The target was the bacterial large ribosomal subunit protein uL18.

Target sequence: MNKKKRGRDRRKFRVRKKVAGSKERPRMSVFRSLNHMTVQFIDDDTGTTLAAVSTCEKDLASMKGRTACVGAKRVGELAAERAKAKGIEKVVFDRNGYRYHGRIKSLADAAREKGLQF

Starting nanobody, numbered sequentially along the chain: QVQLVESGGGLVQAGGSLRLSCAASGSTIKDNFVGWYRQAPGKQRELVAAIEGEGATFYADSVKGRFTISRDNAKNTVYLQMNSLKPGDTAVYYCNLPVISSGEVKSYWGQGTQVTVSS

Predicted complex (target, then binder):
Amino acid sequence: MNKKKRGRDRRKFRVRKKVAGSKERPRMSVFRSLNHMTVQFIDDDTGTTLAAVSTCEKDLASMKGRTACVGAKRVGELAAERAKAKGIEKVVFDRNGYRYHGRIKSLADAAREKGLQF
Amino acid sequence: QVQLVESGGGLVQAGGSLRLSCAASGSTIKDNFVGWYRQAPGKQRELVAAIEGEGATFYADSVKGRFTISRDNAKNTVYLQMNSLKPGDTAVYYCNLPVISSGEVKSYWGQGTQVTVSS
């Protein structure tokens, strides 16, 4: 009986990347530049964006702290509000290779506080 | 009505170069984020390069130093210069324009252009 081989095979398959989004659990994709942040909720099955937020929007472009963590917090809050207005509650977080700290972390923490699950 | 048309793809040998174009109509690219994504068979679309309204750029680690994104506002077109191409760069390349107005976002995607890198 080869119990150990079965366990290793399962661990191998669990290492495979799983970041694809769906309509039920969209991919929350975050882009960050020096000056701006953009969040898109992507349905990877259809190649469409279901909701989004960008600091390039008129009301956000002039906000206090736009390039700092306080601005990222506001973006995360608004992202969660818009996603939930579209019936989105669960997402797959995709930081596009950015480290999970600073503005990225502030955005993610705020989105979780507003009820997005990831 | 916003349309994005990608062009410039094709077959190229490893080490070669291609320049992709994304021509936009129905909306300006001047003040907007424009991203280049790629999708290999059986994989999700991944962001490889982006340029935003003030001109700041992003590159995925896998293409940094090899790919350059730029735009020509007069032609309403975004370019992706791809140098030192590798077989792993083989994919359909899509451009993306998320247009934001009044708290709503409509995100537009082109139909894609195939890039095939042979060894």

All structures and binding outcomes described here were computed, and none was measured.

The first candidate, A50V+I100S+E104D, left predicted binding essentially unchanged. In the binder's CDR2, Ala50 had rested against target Phe31, whereas Val50 made no consistent contact. In CDR3, shrinking Ile100 to serine kept the contact with target Glu57 but gave up target Ser54, and Asp104 stayed at the fringe of the interface. The starting sequence remained the working design.

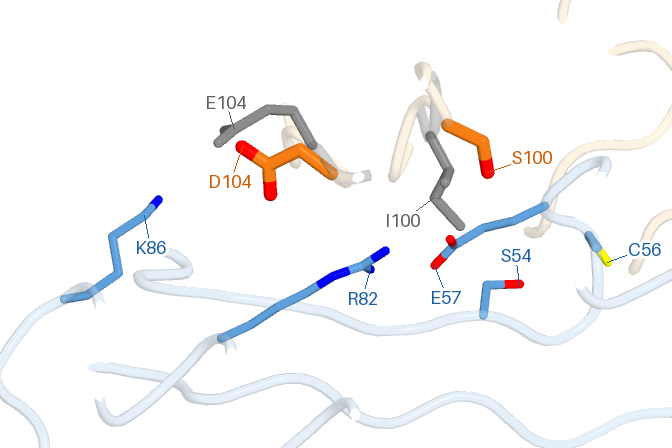
I100S and E104D near target Ser54, Glu57, Arg82 and Lys86, with old side chains in gray, new ones in orange and target residues in blue. The close-ups each come from a single predicted structure, whose polar contacts are dashed; some don't hold up in repeat predictions, and the text doesn't count them.

With E52R+E54L+F58A, all in CDR2, predicted affinity was far lower. Binder Glu52 had lain against target Phe31, Ser33 and His36, binder Phe58 against target Phe31 and Tyr98, and binder Glu54 had grazed the target loop at Asn35 and His36. The candidate could not be placed reliably on the target and was dropped. Charge reversal at 52 and loss of the aromatic ring at 58 were both plausible causes.

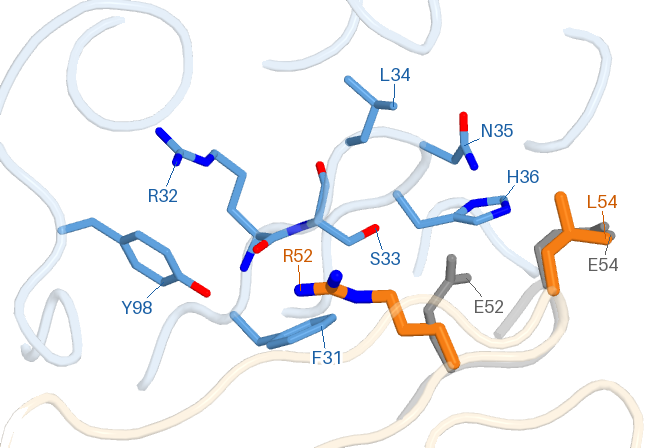
E52R and E54L laid onto the earlier design's pose, beside target Phe31, Ser33, Asn35 and His36.

E52D+I100T+V105A improved predicted binding. The shorter Asp52 formed a hydrogen bond to target Ser33 while staying against target His36. In CDR3, Thr100 added a hydrogen bond to target Glu57 that isoleucine could not offer, and Ala105 touched target Ala52 as valine had. The new polar contacts may have supplied the gain, although no mutation was tested alone. This candidate became the working design.

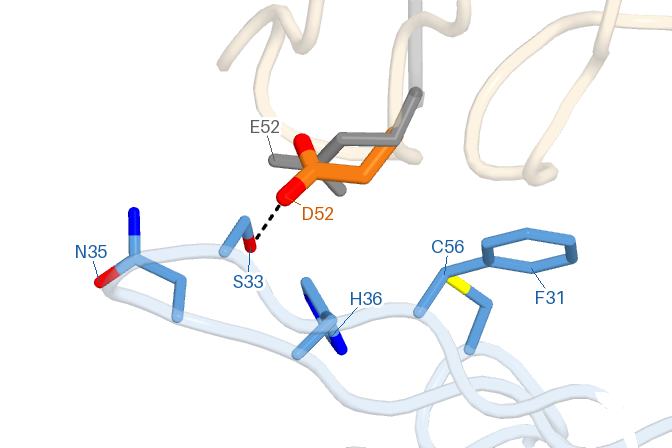
E52D with target Phe31, Ser33, Asn35 and His36.

The single CDR3 mutation P98R sharply reduced predicted binding. Binder Pro98 had sat against Thr38 and Gln40 on a target strand, and with arginine there was no dependable model of the complex. A long, charged side chain probably fitted poorly here, close to where binder Tyr37, Asn96 and Ser107 hydrogen-bonded to target Gln40. The working design kept proline.

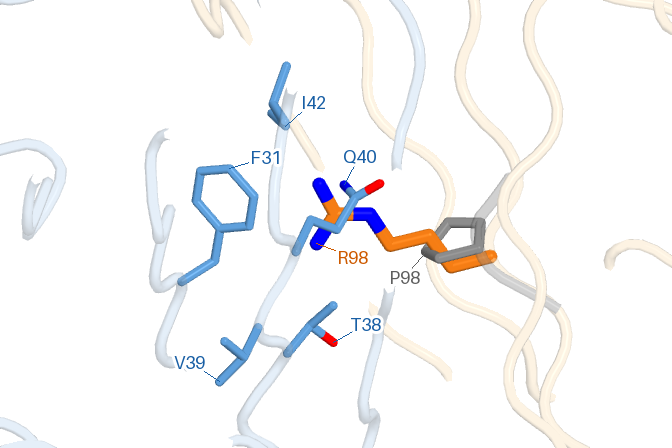
P98R superimposed on the earlier design's pose, with target Phe31, Thr38, Gln40 and Ile42.

For G53F, in CDR2, predicted affinity was lower. Binder Gly53 had only brushed target His36 and Cys56, and the phenyl ring packed against both, so the contacts alone did not explain the loss. The ring may have been too bulky to sit comfortably beside these target loops. The mutation was not kept.

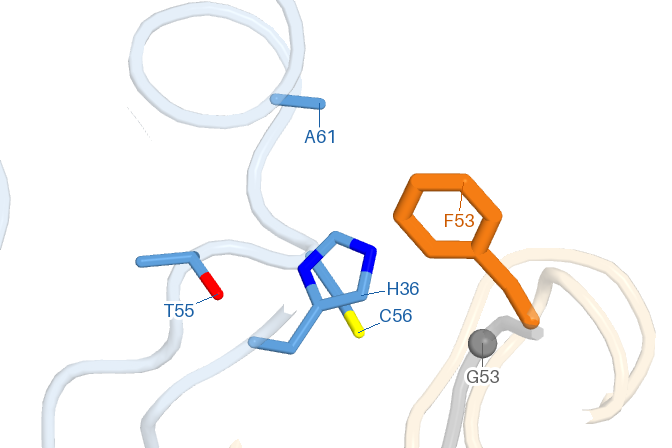
G53F beside target His36, Thr55, Cys56 and Ala61.

G53S+S107A gave higher predicted affinity. Ser53 formed a hydrogen bond to target His36. In CDR3, Ala107 gave up serine's hydrogen bonds to target Gln40 and Thr49 but still rested on the latter, and binder Phe33 picked up contacts with target Ser33 and Met37. A small polar group seemed to suit position 53, and the hydroxyl at 107 appeared dispensable, though their shares of the gain were unknown. Both mutations were carried forward.

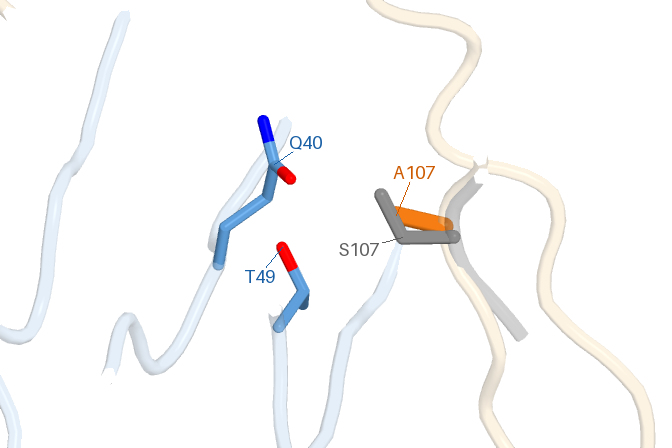
S107A with target Gln40 and Thr49.

Next came A50L+D52E+F58Y, for which predicted binding was greatly reduced. Leu50 still met target Phe31, and Glu52 kept the hydrogen bond to target Ser33 but left target His36. Tyr58 traded contact with target Tyr98 for target Phe31 and a hydrogen bond to the backbone of target Asn96. These modest shifts did not readily account for so large a loss, though enlarging three CDR2 side chains together may have crowded the patch. The candidate was set aside.

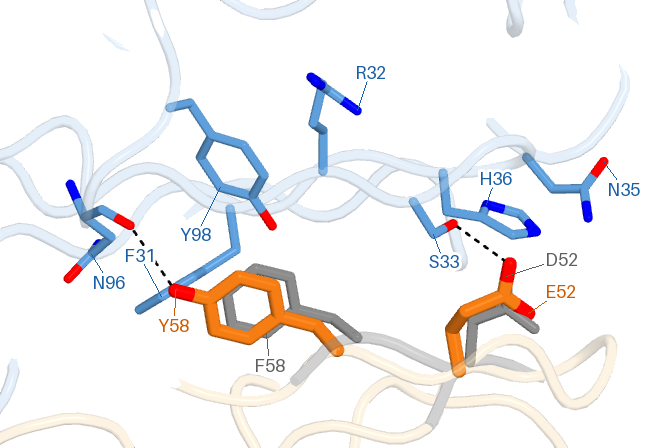
F58Y and D52E among target Phe31, Ser33, His36, Asn96 and Tyr98.

With A56G+T100E+E104N, predicted binding was improved. Binder Ala56 and Glu104 had been marginal to the interface, and their replacements made little or no contact. Glu100 lost threonine's contacts with target Ala52 and Glu57 and found no stable partner. The gains appeared nearby: binder Ser101 made a backbone-to-backbone hydrogen bond with target Lys58, while binder Ser53 and Glu54 settled against target Cys56 and His36, respectively. This suggested an indirect benefit from repositioned loops. All three mutations entered the working design.

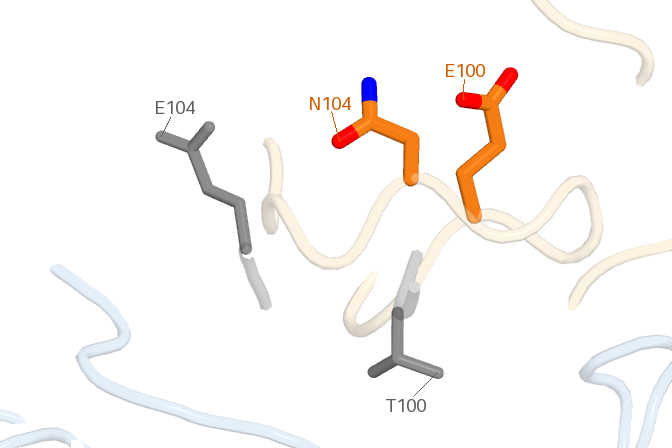
T100E and E104N, with the old binder laid onto the new pose and no target residue near enough to draw.

S53G+N96H+S102V lowered predicted affinity drastically. In the working design, Ser53 touched target Cys56, Asn96 hydrogen-bonded to target Gln40, and Ser102 only skimmed target Lys58. No trustworthy pose emerged for the candidate, and it was discarded. Disrupting the pairing of amides between binder Asn96, at the base of CDR3, and target Gln40 was a reasonable suspect, but the other mutations could have contributed.

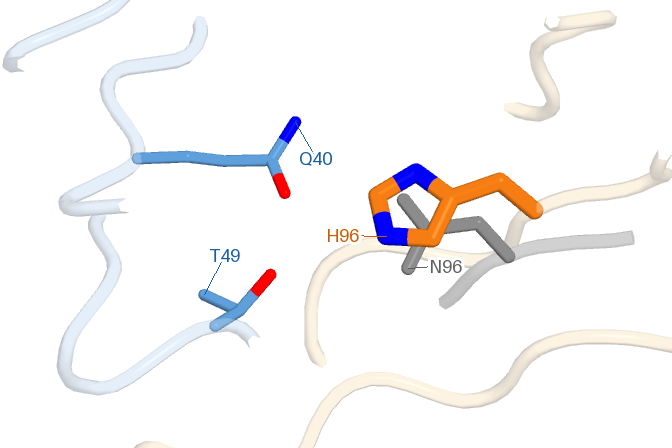
N96H with target Gln40 and Thr49.

For F58Y+N96D+S102L, predicted binding was also far weaker. The mutations altered the ring lying against target Phe31 and Tyr98, the amide bonded to target Gln40, and a peripheral serine near target Lys58. Again the complex could not be modelled with confidence, and nothing was kept. Aspartate resembles asparagine in shape but lacks its side-chain hydrogen-bond donor, which may have mattered. However, both candidates that changed position 96 also made position 102 hydrophobic, so the cause stayed open.

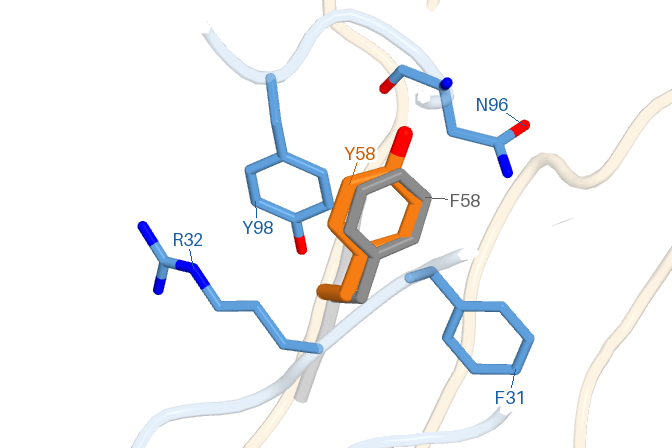
F58Y placed on the earlier design's pose, near target Phe31, Arg32, Asn96 and Tyr98.

The reversion E100T reduced predicted binding. Binder Glu100 had no persistent contact, and the restored threonine only grazed target Glu57 without recovering its earlier hydrogen bond. Binder Pro98 also lost contact with target Thr38. Direct contacts at position 100 did not explain the preference, which may have reflected the conformation of CDR3 in this background. Glu100 stayed.

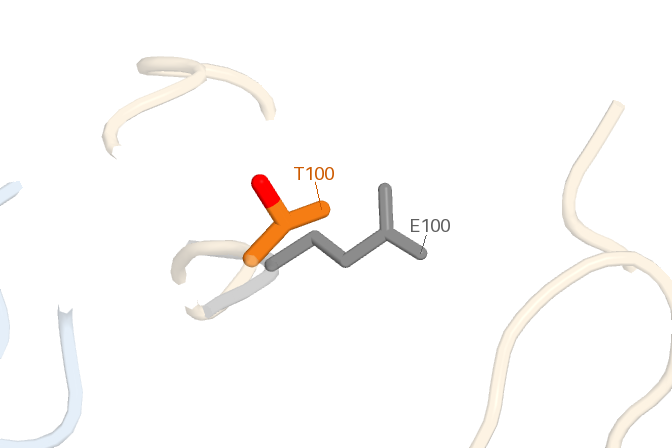
E100T, with no target residue close enough to be shown.

D31E+F58W had lower predicted affinity than the working design. Position 31, in CDR1, remained in glancing contact with target Cys56. Trp58 kept the packing against target Phe31 and Tyr98 and added a hydrogen bond to the latter, but binder Phe33 came away from target His36, Met37 and Cys56. The larger ring may have shifted the binder, although an effect of Glu31 could not be excluded. Neither mutation was retained.

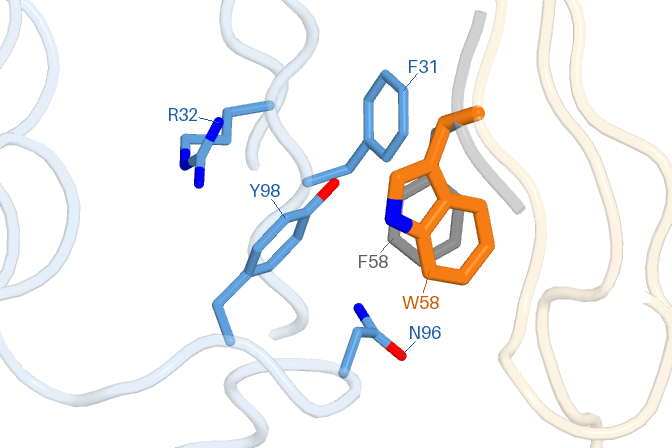
F58W beside target Phe31, Arg32, Asn96 and Tyr98.

With V99Y, predicted binding was reduced. In CDR3, Val99 had nestled against the target strand at Ala52, Val53 and Ser54 and reached target Glu57. Tyrosine held only the last two, and the backbone hydrogen bond between binder Ser101 and target Lys58 disappeared. A compact, branched side chain apparently matched this surface better than a long aromatic one, and valine was kept.

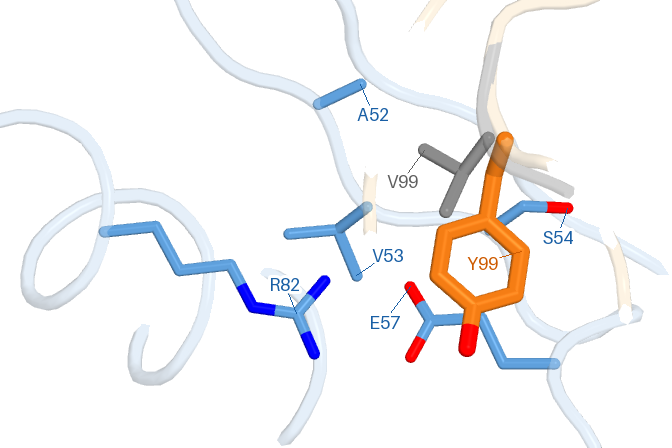
V99Y with target Ala52, Val53, Ser54, Glu57 and Arg82.

N104E made no appreciable difference to predicted affinity. Neither side chain held a steady contact with the target, consistent with an exposed CDR3 position that tolerated the charge. This reversion also suggested that E104N had contributed little to the earlier gain. The working design kept Asn104.

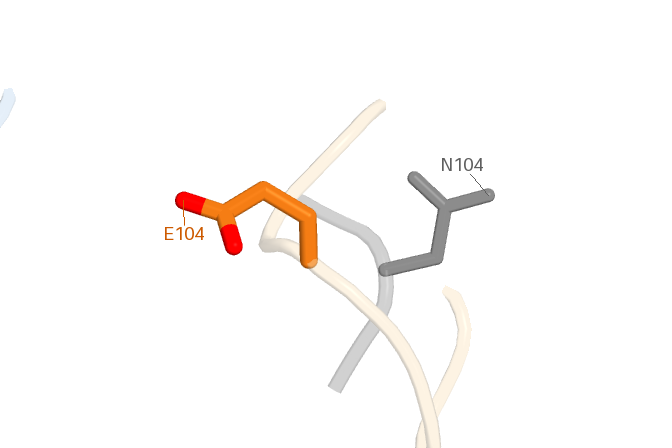
N104E, with no target residue within drawing distance.

P98L raised predicted affinity. Leu98 lay against target Thr38 and Gln40, just as proline had. Elsewhere, binder Asp52 gained contact with target Phe31, and binder Glu54 met target Asn35 and hydrogen-bonded to target His36, while binder Phe33 lost target His36, Met37 and Cys56. Leucine may have filled the space better or relaxed the backbone, without bringing the length and charge of arginine. The same Phe33 contacts had been lost with D31E+F58W, so they seemed a poor guide to the outcome. Leu98 joined the working design.

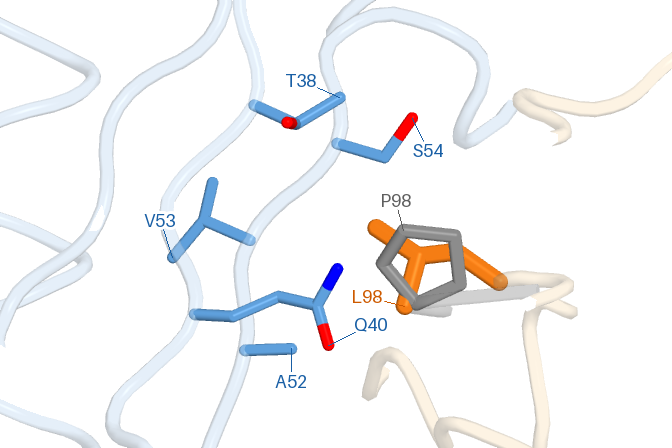
P98L among target Thr38, Gln40, Ala52, Val53 and Ser54.

After F58Y+N104T+A105V, predicted binding was about the same. Tyr58 kept both aromatic partners and added a hydrogen bond to the backbone of target Asn96. Thr104 preserved a hydrogen bond to target Arg82 that Asn104 had by now acquired, and Val105 touched target Ala52, Val53 and Glu57 as alanine did. Tyrosine at 58 was thus tolerated here, hinting that it had not by itself caused the earlier large losses. The working design was left as it was.

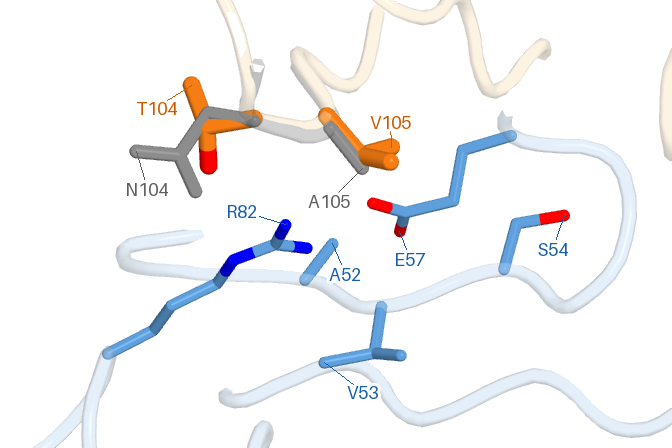
A105V and N104T near target Ala52, Val53, Glu57 and Arg82.

A50N+D52R+E54D led to much lower predicted affinity. In the working design, Ala50 and Asp52 rested on target Phe31, Asp52 hydrogen-bonded to target Ser33, and Glu54 made hydrogen bonds to target Asn35 and His36 and a salt bridge with target Arg66. The candidate had no reliable pose and was rejected. Arginine at 52 may have suited this patch poorly in size and charge, but a polar residue at 50 or a shorter reach at 54 could also have been responsible.

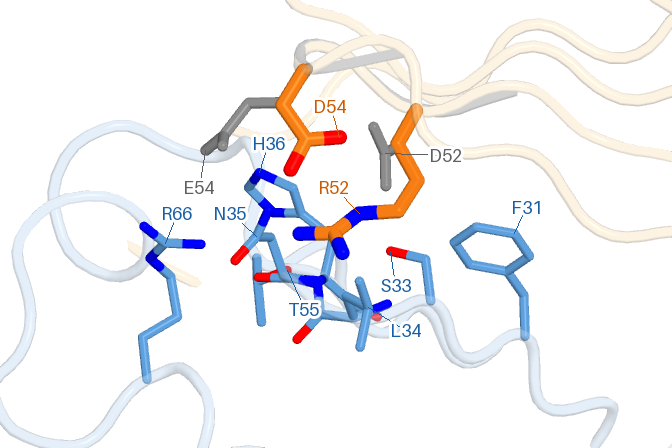
D52R and E54D overlaid on the earlier design's pose, with target Phe31, Ser33, Asn35, His36 and Arg66.

The best design overall was the one obtained with P98L, which differed from the start by E52D+G53S+A56G+P98L+I100E+E104N+V105A+S107A. Its predicted affinity was far higher than that of the starting nanobody, and its interface was modelled with confidence.

Final sequence: QVQLVESGGGLVQAGGSLRLSCAASGSTIKDNFVGWYRQAPGKQRELVAAIDSEGGTFYADSVKGRFTISRDNAKNTVYLQMNSLKPGDTAVYYCNLLVESSGNAKAYWGQGTQVTVSS

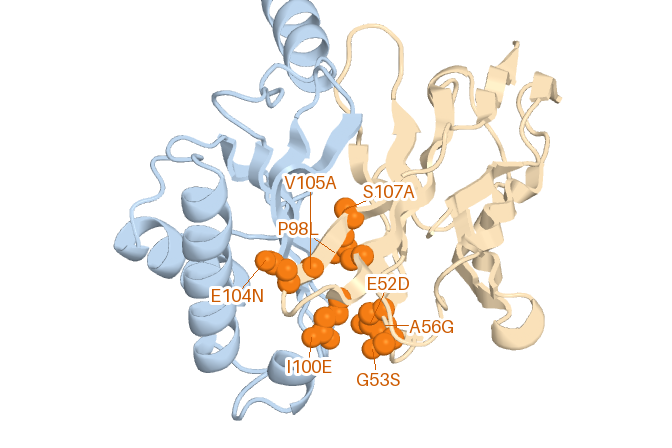
The whole final complex, with the target in pale blue, the binder in pale orange and side chains that differ from the start as orange spheres.

Taken together, the predictions favored a binder that covered the target's strands with hydrophobic side chains and met its loops with polar ones. Binder Phe33, a small Ala50 and an aromatic residue at 58 surrounded target Phe31. Asp52, Ser53 and Glu54 in CDR2 supplied hydrogen bonds to the target loop from Ser33 to His36, with Glu54 also pairing with target Arg66. Target Gln40 was held by hydrogen bonds from binder Tyr37 and Asn96, and the binder's framework added contacts through Gln44, Arg45, Leu47 and Trp109. In CDR3, single mutations supported leucine at 98, valine at 99 and, for less clear reasons, glutamate at 100. Alanine sufficed at 105 and 107, and position 104 accepted several polar residues.

The predictions disfavored arginine at binder position 98 and bulky aromatic rings at 53 and 99. On the less direct evidence of combined mutations, they also argued against arginine at 52, alanine or tryptophan at 58, replacing binder Asn96 along with Ser102, and enlarging several CDR2 side chains at once.